# Side-chain substitutions in a nanobody against a PRC-barrel protein

The starting design was a nanobody directed at a PRC-barrel domain-containing protein. Every structure and every effect described here was computed, not measured.

Target sequence: MTTGEAMPSIEAELYELSMPGRLLGKEVLDSRARRIGIVRSIRIAIHPTRSELIVKGAEVEFPVDFAKVDTVGTVVQLNSTVKEAEEIEVHDVIRLQKEVLDDIKSYLGAR

Starting nanobody: EVQLVESGGGVVQPGGSLRLSCVASRIILSLYPTAWYRQTPGNQRDWLATIRSSGSTNYADSVKGRFTVSRDNAKNTVYLQMNSLRPEDTALYYCRDATTGYWGQGTLVTVSS

Predicted starting complex, target first:
């Protein structure tokens, strides 16, 4: 990592567990109507301010800048494709949602 | 059983126009995005256009300005208006709805003189 004189970013991950309207666990669809993953968390950086969704995909997790988010409803709809993303099948959704839940349980169990 | 049925394909001359239709049964097309793709023999399906549940659209560069995707919610139908057709637009055209990710059977478009 660089050790430049600029102030380093301060980053935090948010695990939103609130009631309906939450982002956690929603399917993410790209601009080609492809299902590419499940929202795991929100990453917020400061200096400069940047907000990202962290998406759990088929094999890897990847960030999606909020600028790519078109709408949030039943799903998270993006206005573009994501280079890191691989299309997932409908049957993968339940597995990935379970993995997101397991990630949260691990986070809450680690102090 | 969920079905997507494409229609409106045919033979046209270069510069001509066609309108394709995608009619769905057992799903509501306005709830998830619908996309048009096309495929030539021996190649993967190429994405062309998407209409989102909101009604907003986006297009592949190769068809932008020539193709228009639209939806009639009352008829549960998505359309692809294709103008200024070229020989390289010859392909089997599919619609795909993100509710299930299933493909229709396709409708053939042939552009030849």
């Amino acid at each position: 990592m660089t050790t430049g004189e600029a102030m380093p970013s301060i980053e935090a991950e948010l695990y939103e567990l609130s009631m309906p309207g939450r982002l956690l666990g929603k399917e993410v669809l790209d601009s080609r109507a492809r299902r590419i993953g499940i929202v795991r968390s929100i990453r917020i950086a400061i200096h400069p301010t940047r907000s990202e969704l962290i998406v759990k995909g088929a094999e890897v997790e990847f960030p999606v800048d909020f600028a790519k988010v078109d709408t949030v409803g039943t799903v998270v709809q993006l206005n573009s494709t994501v280079k890191e993303a691989e299309e997932i099948e409908v049957h993968d959704v339940i597995r990935l949602q379970k993995e997101v839940l397991d990630d949260i349980k691990s986070y809450l169990g680690a102090r | 059983e969920v079905q997507l049925v494409e229609s409106g394909g045919g033979v046209v001359q270069p510069g001509g126009s066609l309108r394709l239709s995608c009619v769905a049964s057992r799903i509501i097309l306005s709830l998830y995005p619908t996309a048009w793709y096309r495929q030539t023999p021996g190649n993967q399906r190429d994405w062309l256009a998407t209409i989102r549940s909101s009604g907003s659209t986006n297009y592949a560069d190769s068809v932008k300005g020539r193709f228009t995707v639209s939806r009639d919610n009352a008829k549960n139908t998505v359309y692809l208006q294709m103008n200024s057709l070229r020989p390289e637009d010859t392909a089997l055209y599919y619609c795909r709805d993100a509710t299930t990710g299933y493909w229709g059977q396709g409708t053939l478009v042939t552009v030849s003189s």

Residues are numbered sequentially along each chain, without an antibody numbering scheme.

The nanobody sat against several strands and loops of the target. In CDR1, Y32 rested on target V75, and P33 on target L29 and A33. In CDR2, R52 lay against target D70, Q77 and N79, forming a salt bridge with D70, while T50 and N58 hydrogen-bonded to the backbone of target S31.

From the framework, W47 pressed on target R32 and Y37 hydrogen-bonded to its backbone. In CDR3, R96 formed a salt bridge with target E87, and A98 touched target A33 and made a backbone hydrogen bond to target R35.

Each trial made two substitutions in the nanobody and was compared with the incumbent, the best design up to that point.

## Trial 1: P33→D and R52→T

With P33→D and R52→T, predicted affinity fell sharply. No reliable binding arrangement emerged. Aspartate put a charge where proline had met nonpolar target L29 and A33, and threonine could not replace arginine's salt bridge to target D70. Either change could have been responsible.

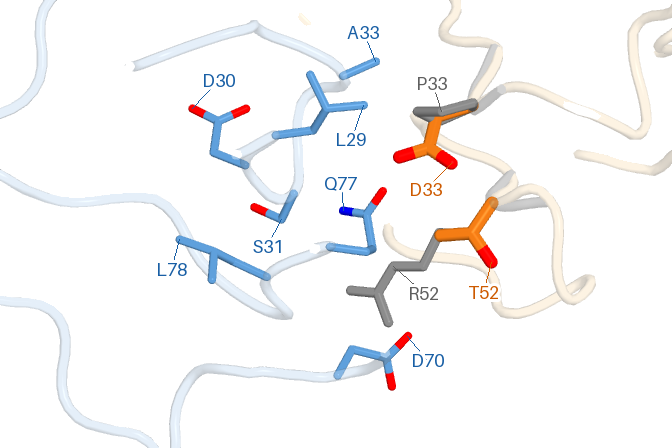
P33→D and R52→T overlaid on the incumbent's pose near target L29, A33 and D70, with old side chains gray, new ones orange and target residues blue. In every panel, a dashed line is a polar contact in that particular model; the text counts only contacts that most of the models share.

## Trial 2: A35→K and R52→I

Combining A35→K with R52→I brought a large fall in predicted affinity. The variant's placement was uncertain. Binder A35 had only grazed target R32 and A33, so a long, positive lysine may have been crowded or repelled there. Isoleucine also removed the charge that had paired with target D70.

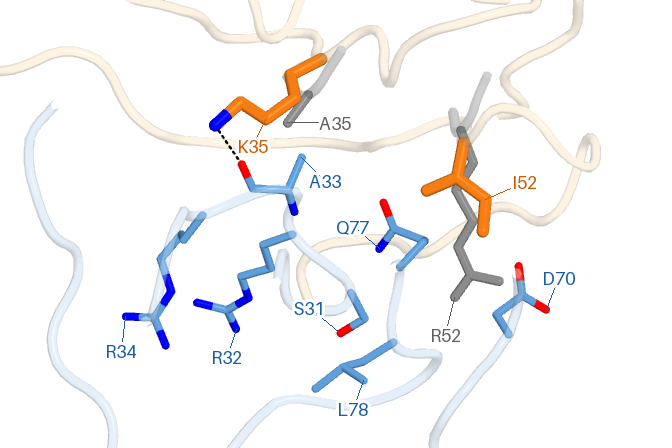
A35→K and R52→I with target R32, A33, D70 and Q77.

## Trial 3: Y32→I and T99→S

Predicted affinity rose with Y32→I and T99→S, and this variant became the incumbent. Isoleucine gave up tyrosine's packing on target V75 and only brushed target Q77. Serine kept threonine's faint contact with target R35 but lost that with V90.

The gains appeared elsewhere: binder L31 and S53 made backbone hydrogen bonds to target Q77, and binder P33 now packed against it. The smaller side chains may have let the loops settle differently, though neither substitution was tested alone.

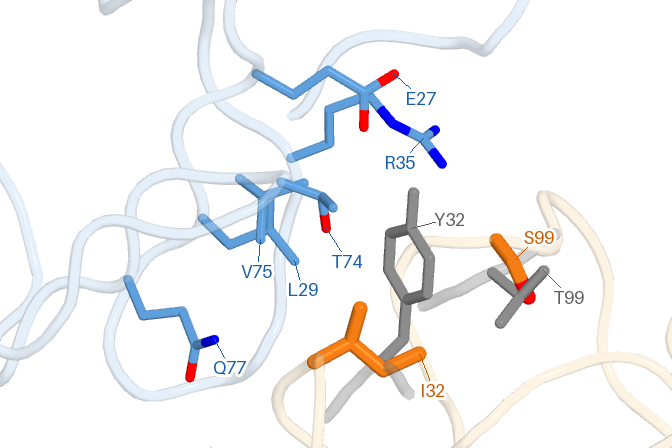
Y32→I and T99→S with target R35, V75 and Q77.

## Trial 4: I32→V and A35→S

The pair I32→V and A35→S made predicted affinity fall steeply. No trustworthy pose remained. Valine is just one carbon shorter than isoleucine, and serine adds only a hydroxyl to alanine. The original residues had barely reached target Q77, R32 and A33, so the contacts do not explain so large a loss.

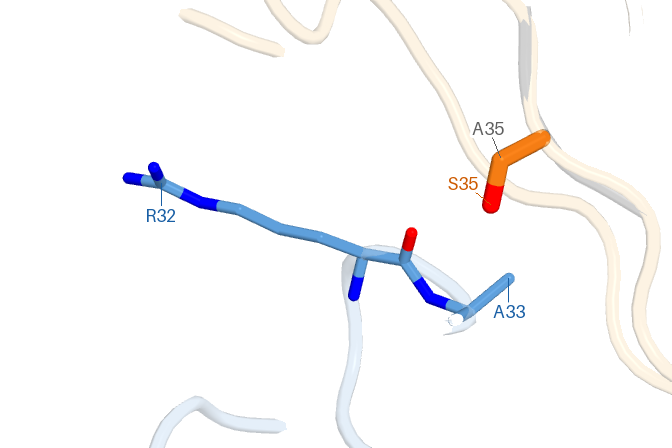
A35→S overlaid on the incumbent's pose, beside target R32 and A33.

## Trial 5: A35→Y and G101→E

After A35→Y and G101→E, predicted affinity fell far below the incumbent's. The complex could not be placed with confidence. Tyrosine may have needed more room than alanine had beside target R32 and A33. Glutamate added charge and reduced flexibility where glycine had skimmed nonpolar target V90.

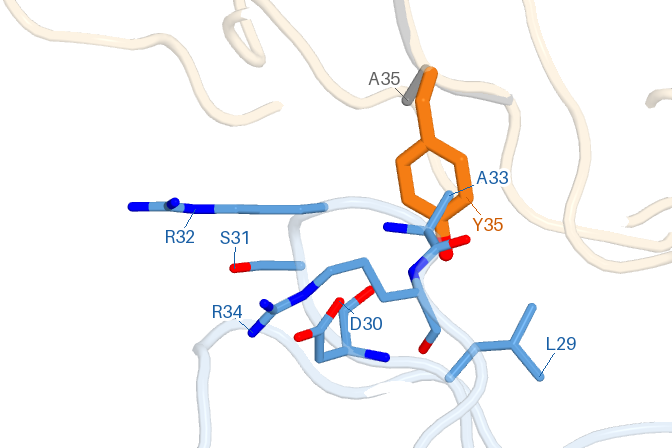
A35→Y overlaid on the incumbent's pose, near target S31, R32, A33 and R34.

## Trial 6: T50→Y and T100→W

A large fall in predicted affinity followed T50→Y and T100→W. The binding geometry was left unresolved. Binder T50 had nestled against target S31 and hydrogen-bonded to its backbone, which tyrosine's much more distant hydroxyl probably could not do. Tryptophan added bulk where T100 had lightly touched target R35.

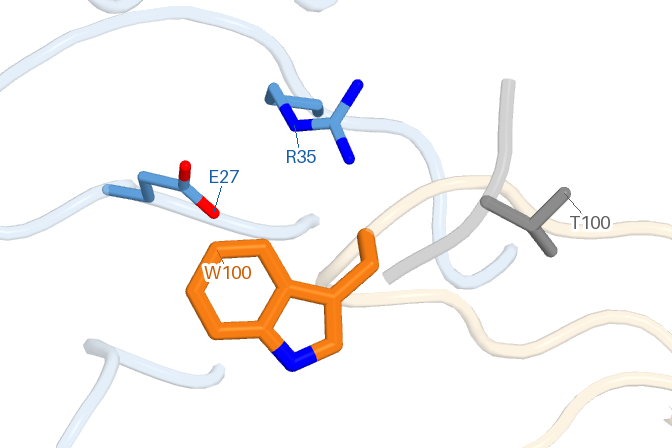
T100→W overlaid on the incumbent's pose, with target E27 and R35.

## Trial 7: R52→Y and G101→P

For R52→Y with G101→P, predicted affinity fell a long way. Tyrosine packed on target S31 and Q77, but the salt bridge to target D70 was gone. Proline lacked even glycine's marginal contact with target V90.

Binder L31 and S53 also lost their backbone hydrogen bonds to target Q77, and T50 stopped packing on target S31. Arginine may have held its neighbours in position, although the proline could also have disturbed the fit.

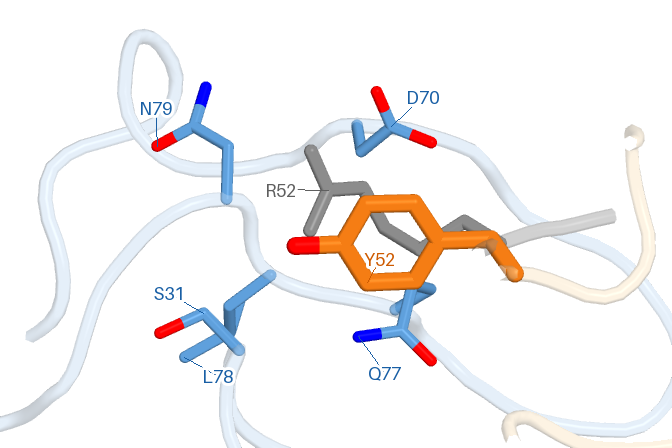
R52→Y with target S31, D70, Q77 and N79.

## Trial 8: P33→E and A98→P

Introducing P33→E and A98→P made predicted affinity fall heavily. No dependable pose was found. Glutamate brought a charge to the patch formed by target L29, A33 and Q77. Binder A98 had packed on target L29 and made a backbone hydrogen bond to target R35, a pairing that proline, rigid and lacking an amide hydrogen, may have disrupted.

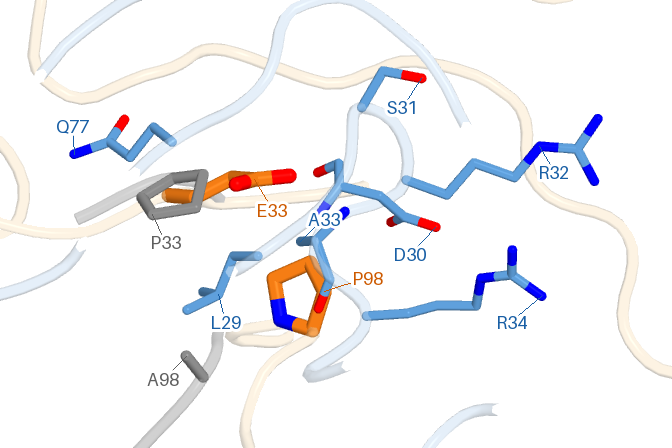
P33→E and A98→P overlaid on the incumbent's pose, near target L29, A33 and Q77.

## Trial 9: S53→N and R96→S

Predicted affinity fell markedly with S53→N and R96→S. How this variant sat was unclear. Binder S53 had hydrogen-bonded to target Q77 through both backbone and side chain, a geometry that the longer asparagine might not match. Serine at 96 could not form the salt bridge to target E87, but the cost of that alone was unknown.

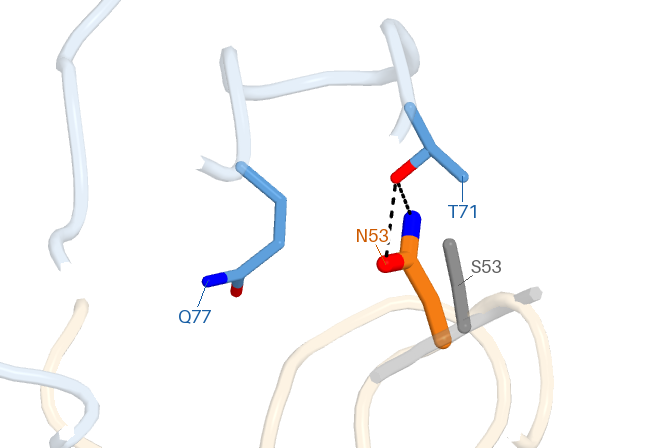
S53→N with target T71 and Q77.

## Trial 10: P33→R and R52→P

The substitutions P33→R and R52→P produced a steep fall in predicted affinity. There was no credible pose to inspect. Having arginine at 33 evidently did not compensate for removing it at 52. The pair replaced compact packing on target L29 and A33 with a long, charged side chain, and took away the partner of target D70.

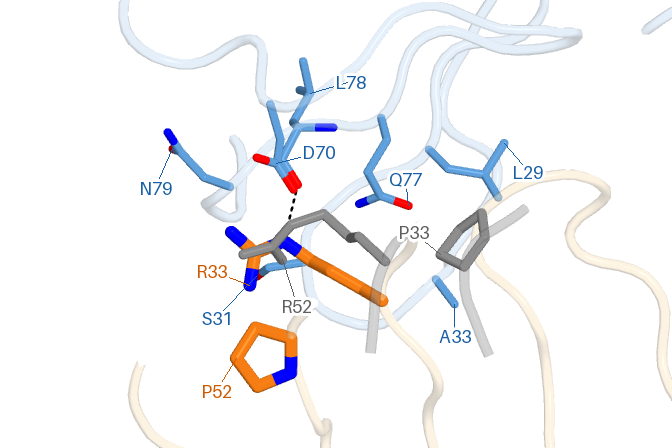
P33→R and R52→P with target L29, A33, D70 and Q77.

## Trial 11: S56→L and R96→Y

With S56→L and R96→Y, predicted affinity fell. Leucine, which has no hydroxyl, traded serine's hydrogen bond to target D70 for a glancing touch. Tyrosine replaced the salt bridge to target E87 with a hydrogen bond and packed on target A33. Binder L31 and S53 lost their hydrogen bonds to target Q77, suggesting that the polar losses outweighed the new packing.

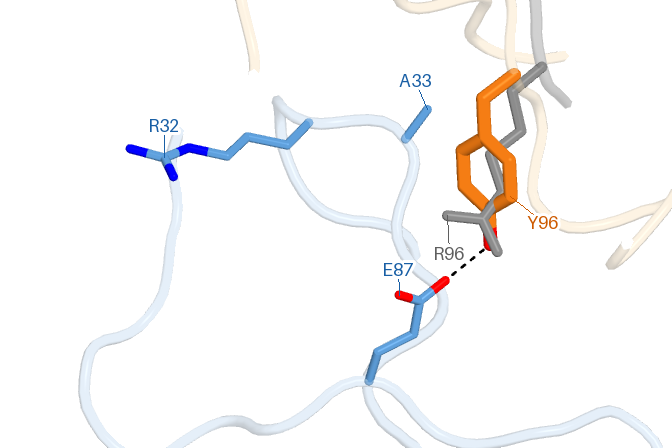
R96→Y with target R32, A33 and E87.

## Trial 12: L31→I and G101→L

Together, L31→I and G101→L caused a large fall in predicted affinity. The variant had no well-defined placement. Binder L31 had bonded to target Q77 through its backbone, which isoleucine's branching close to the main chain might have shifted. Leucine at 101 added bulk near target V90, and the two effects could not be separated.

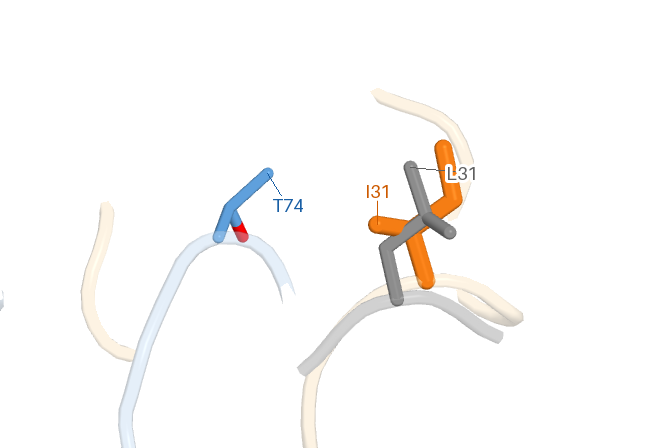
L31→I beside target T74.

## Trial 13: R96→L and A98→F

Predicted affinity fell drastically on making R96→L and A98→F. No convincing complex resulted. Leucine removed the charge facing target E87, and phenylalanine put a ring where alanine had met target L29. A ring could in principle suit that nonpolar neighbour, so the earlier contacts leave the cause open.

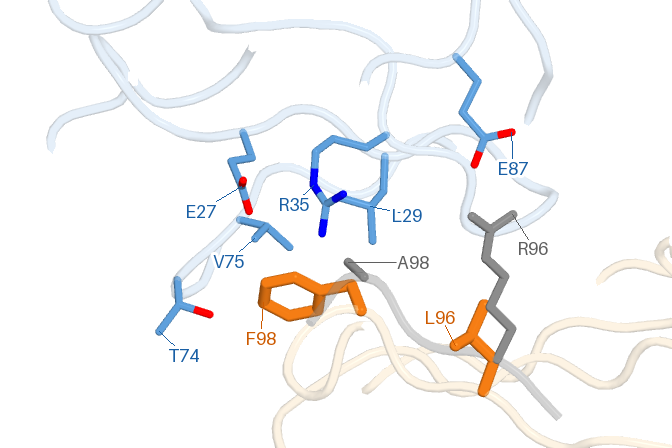
R96→L and A98→F with target L29, R35, V75 and E87.

## Trial 14: I32→L and P33→R

The variant carrying I32→L and P33→R showed a severe fall in predicted affinity. Its pose was unreliable. Leucine merely rearranged a side chain that had hardly touched target Q77. Arginine was the likelier cause, since it displaced proline from target L29, A33 and Q77, but it was not tested alone.

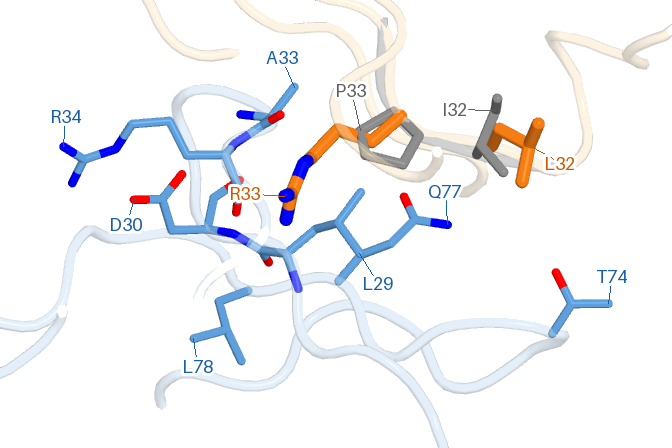
I32→L and P33→R overlaid on the incumbent's pose, near target L29, A33, T74 and Q77.

## Trial 15: L31→R and A98→W

With L31→R and A98→W, predicted affinity rose, and both were carried into a new incumbent. Tryptophan kept alanine's backbone hydrogen bond to target R35 and extended its packing from target L29 to E27 and V75. Arginine only grazed target Q77, losing the backbone bond that leucine had made.

The broad indole ring, covering nonpolar surface that alanine could not reach, was the more plausible source of the gain. Bulk at 98 was therefore not an obstacle in itself, despite trial 13.

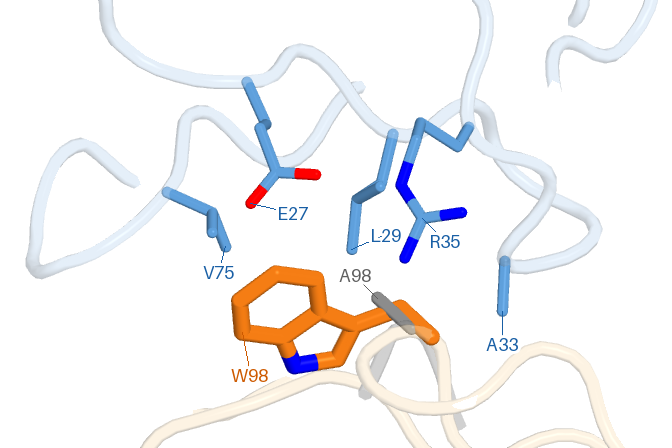
A98→W with target E27, L29, R35 and V75.

## Trial 16: S56→F and R96→H

A fall in predicted affinity accompanied S56→F and R96→H. Phenylalanine could not keep serine's hydrogen bond to target D70, and histidine made no lasting contact in place of the salt bridge to target E87. As in trial 11, binder S53 lost its hydrogen bonds to target Q77, hinting that a large nonpolar residue at 56 unsettles CDR2.

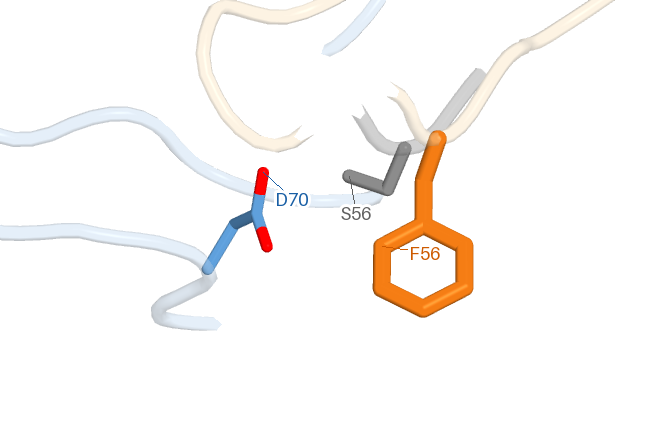
S56→F beside target D70.

## Trial 17: I32→Y and R96→P

Predicted affinity rose with I32→Y and R96→P, making this variant the incumbent. Where isoleucine had brushed target Q77, the restored tyrosine packed on target T74 and V75. Binder R31 gained a backbone hydrogen bond to target Q77, and W98 exchanged packing on target E27 for R35.

Proline made no steady contact with the target, so the salt bridge to target E87 was dispensable here. Tyrosine's packing may have outweighed its loss, or proline may have helped shape CDR3. Tyrosine's return also cautioned against crediting isoleucine for trial 3.

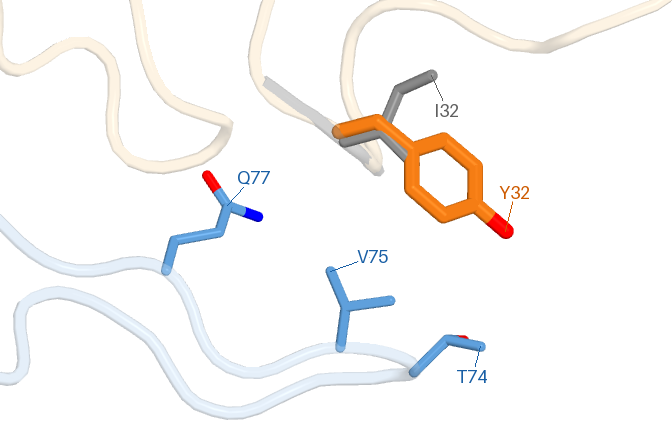
I32→Y with target T74, V75 and Q77.

## Trial 18: P33→D and S53→A

Under P33→D and S53→A, predicted affinity fell greatly. The pose could not be trusted. Aspartate again placed a charge against nonpolar target L29 and A33, while alanine removed the hydroxyl that had bonded to target Q77. Both were plausible liabilities.

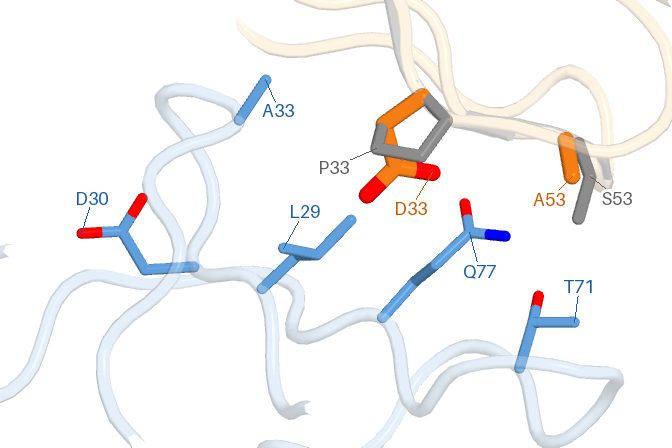
P33→D and S53→A overlaid on the incumbent's pose, near target L29, A33 and Q77.

## The resulting design

The best design overall came from trial 17. It differed from the start by L31→R, R96→P, A98→W and T99→S, and had a confidently modelled interface and far higher predicted affinity.

Final nanobody: EVQLVESGGGVVQPGGSLRLSCVASRIILSRYPTAWYRQTPGNQRDWLATIRSSGSTNYADSVKGRFTVSRDNAKNTVYLQMNSLRPEDTALYYCPDWSTGYWGQGTLVTVSS

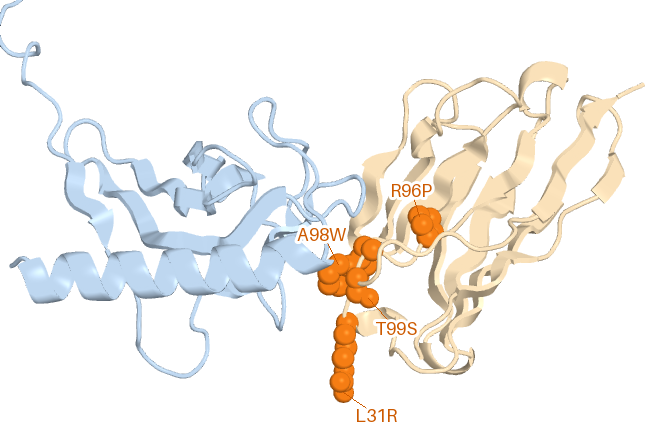
The whole final complex, with the target pale blue, the nanobody pale orange and side chains that differ from the start as orange spheres.

## What this target wants from a binder

The predictions favored nonpolar and aromatic cover around target L29 and V75. Binder P33 supplied a compact contact with target L29, A33 and Q77, W98 spread over target L29, R35 and V75, and Y32 lay on target T74 and V75.

Around target D70 and Q77, they favored one long, positive side chain among small polar ones. Binder R52 formed the salt bridge to D70, S54 and S56 hydrogen-bonded to the same aspartate, and S53 and the backbone of R31 held Q77. Binder Y37, W47, T50 and N58 gripped the target's S31–R32 loop, while W98 and S99 made backbone hydrogen bonds to target R35. The salt bridge to target E87 was optional.

The predictions disfavored charge at binder position 33, large nonpolar residues at 56, and every replacement tried for A35, R52, S53 and G101. Because substitutions always came in pairs, these preferences are inferences, best supported where different pairings gave the same result.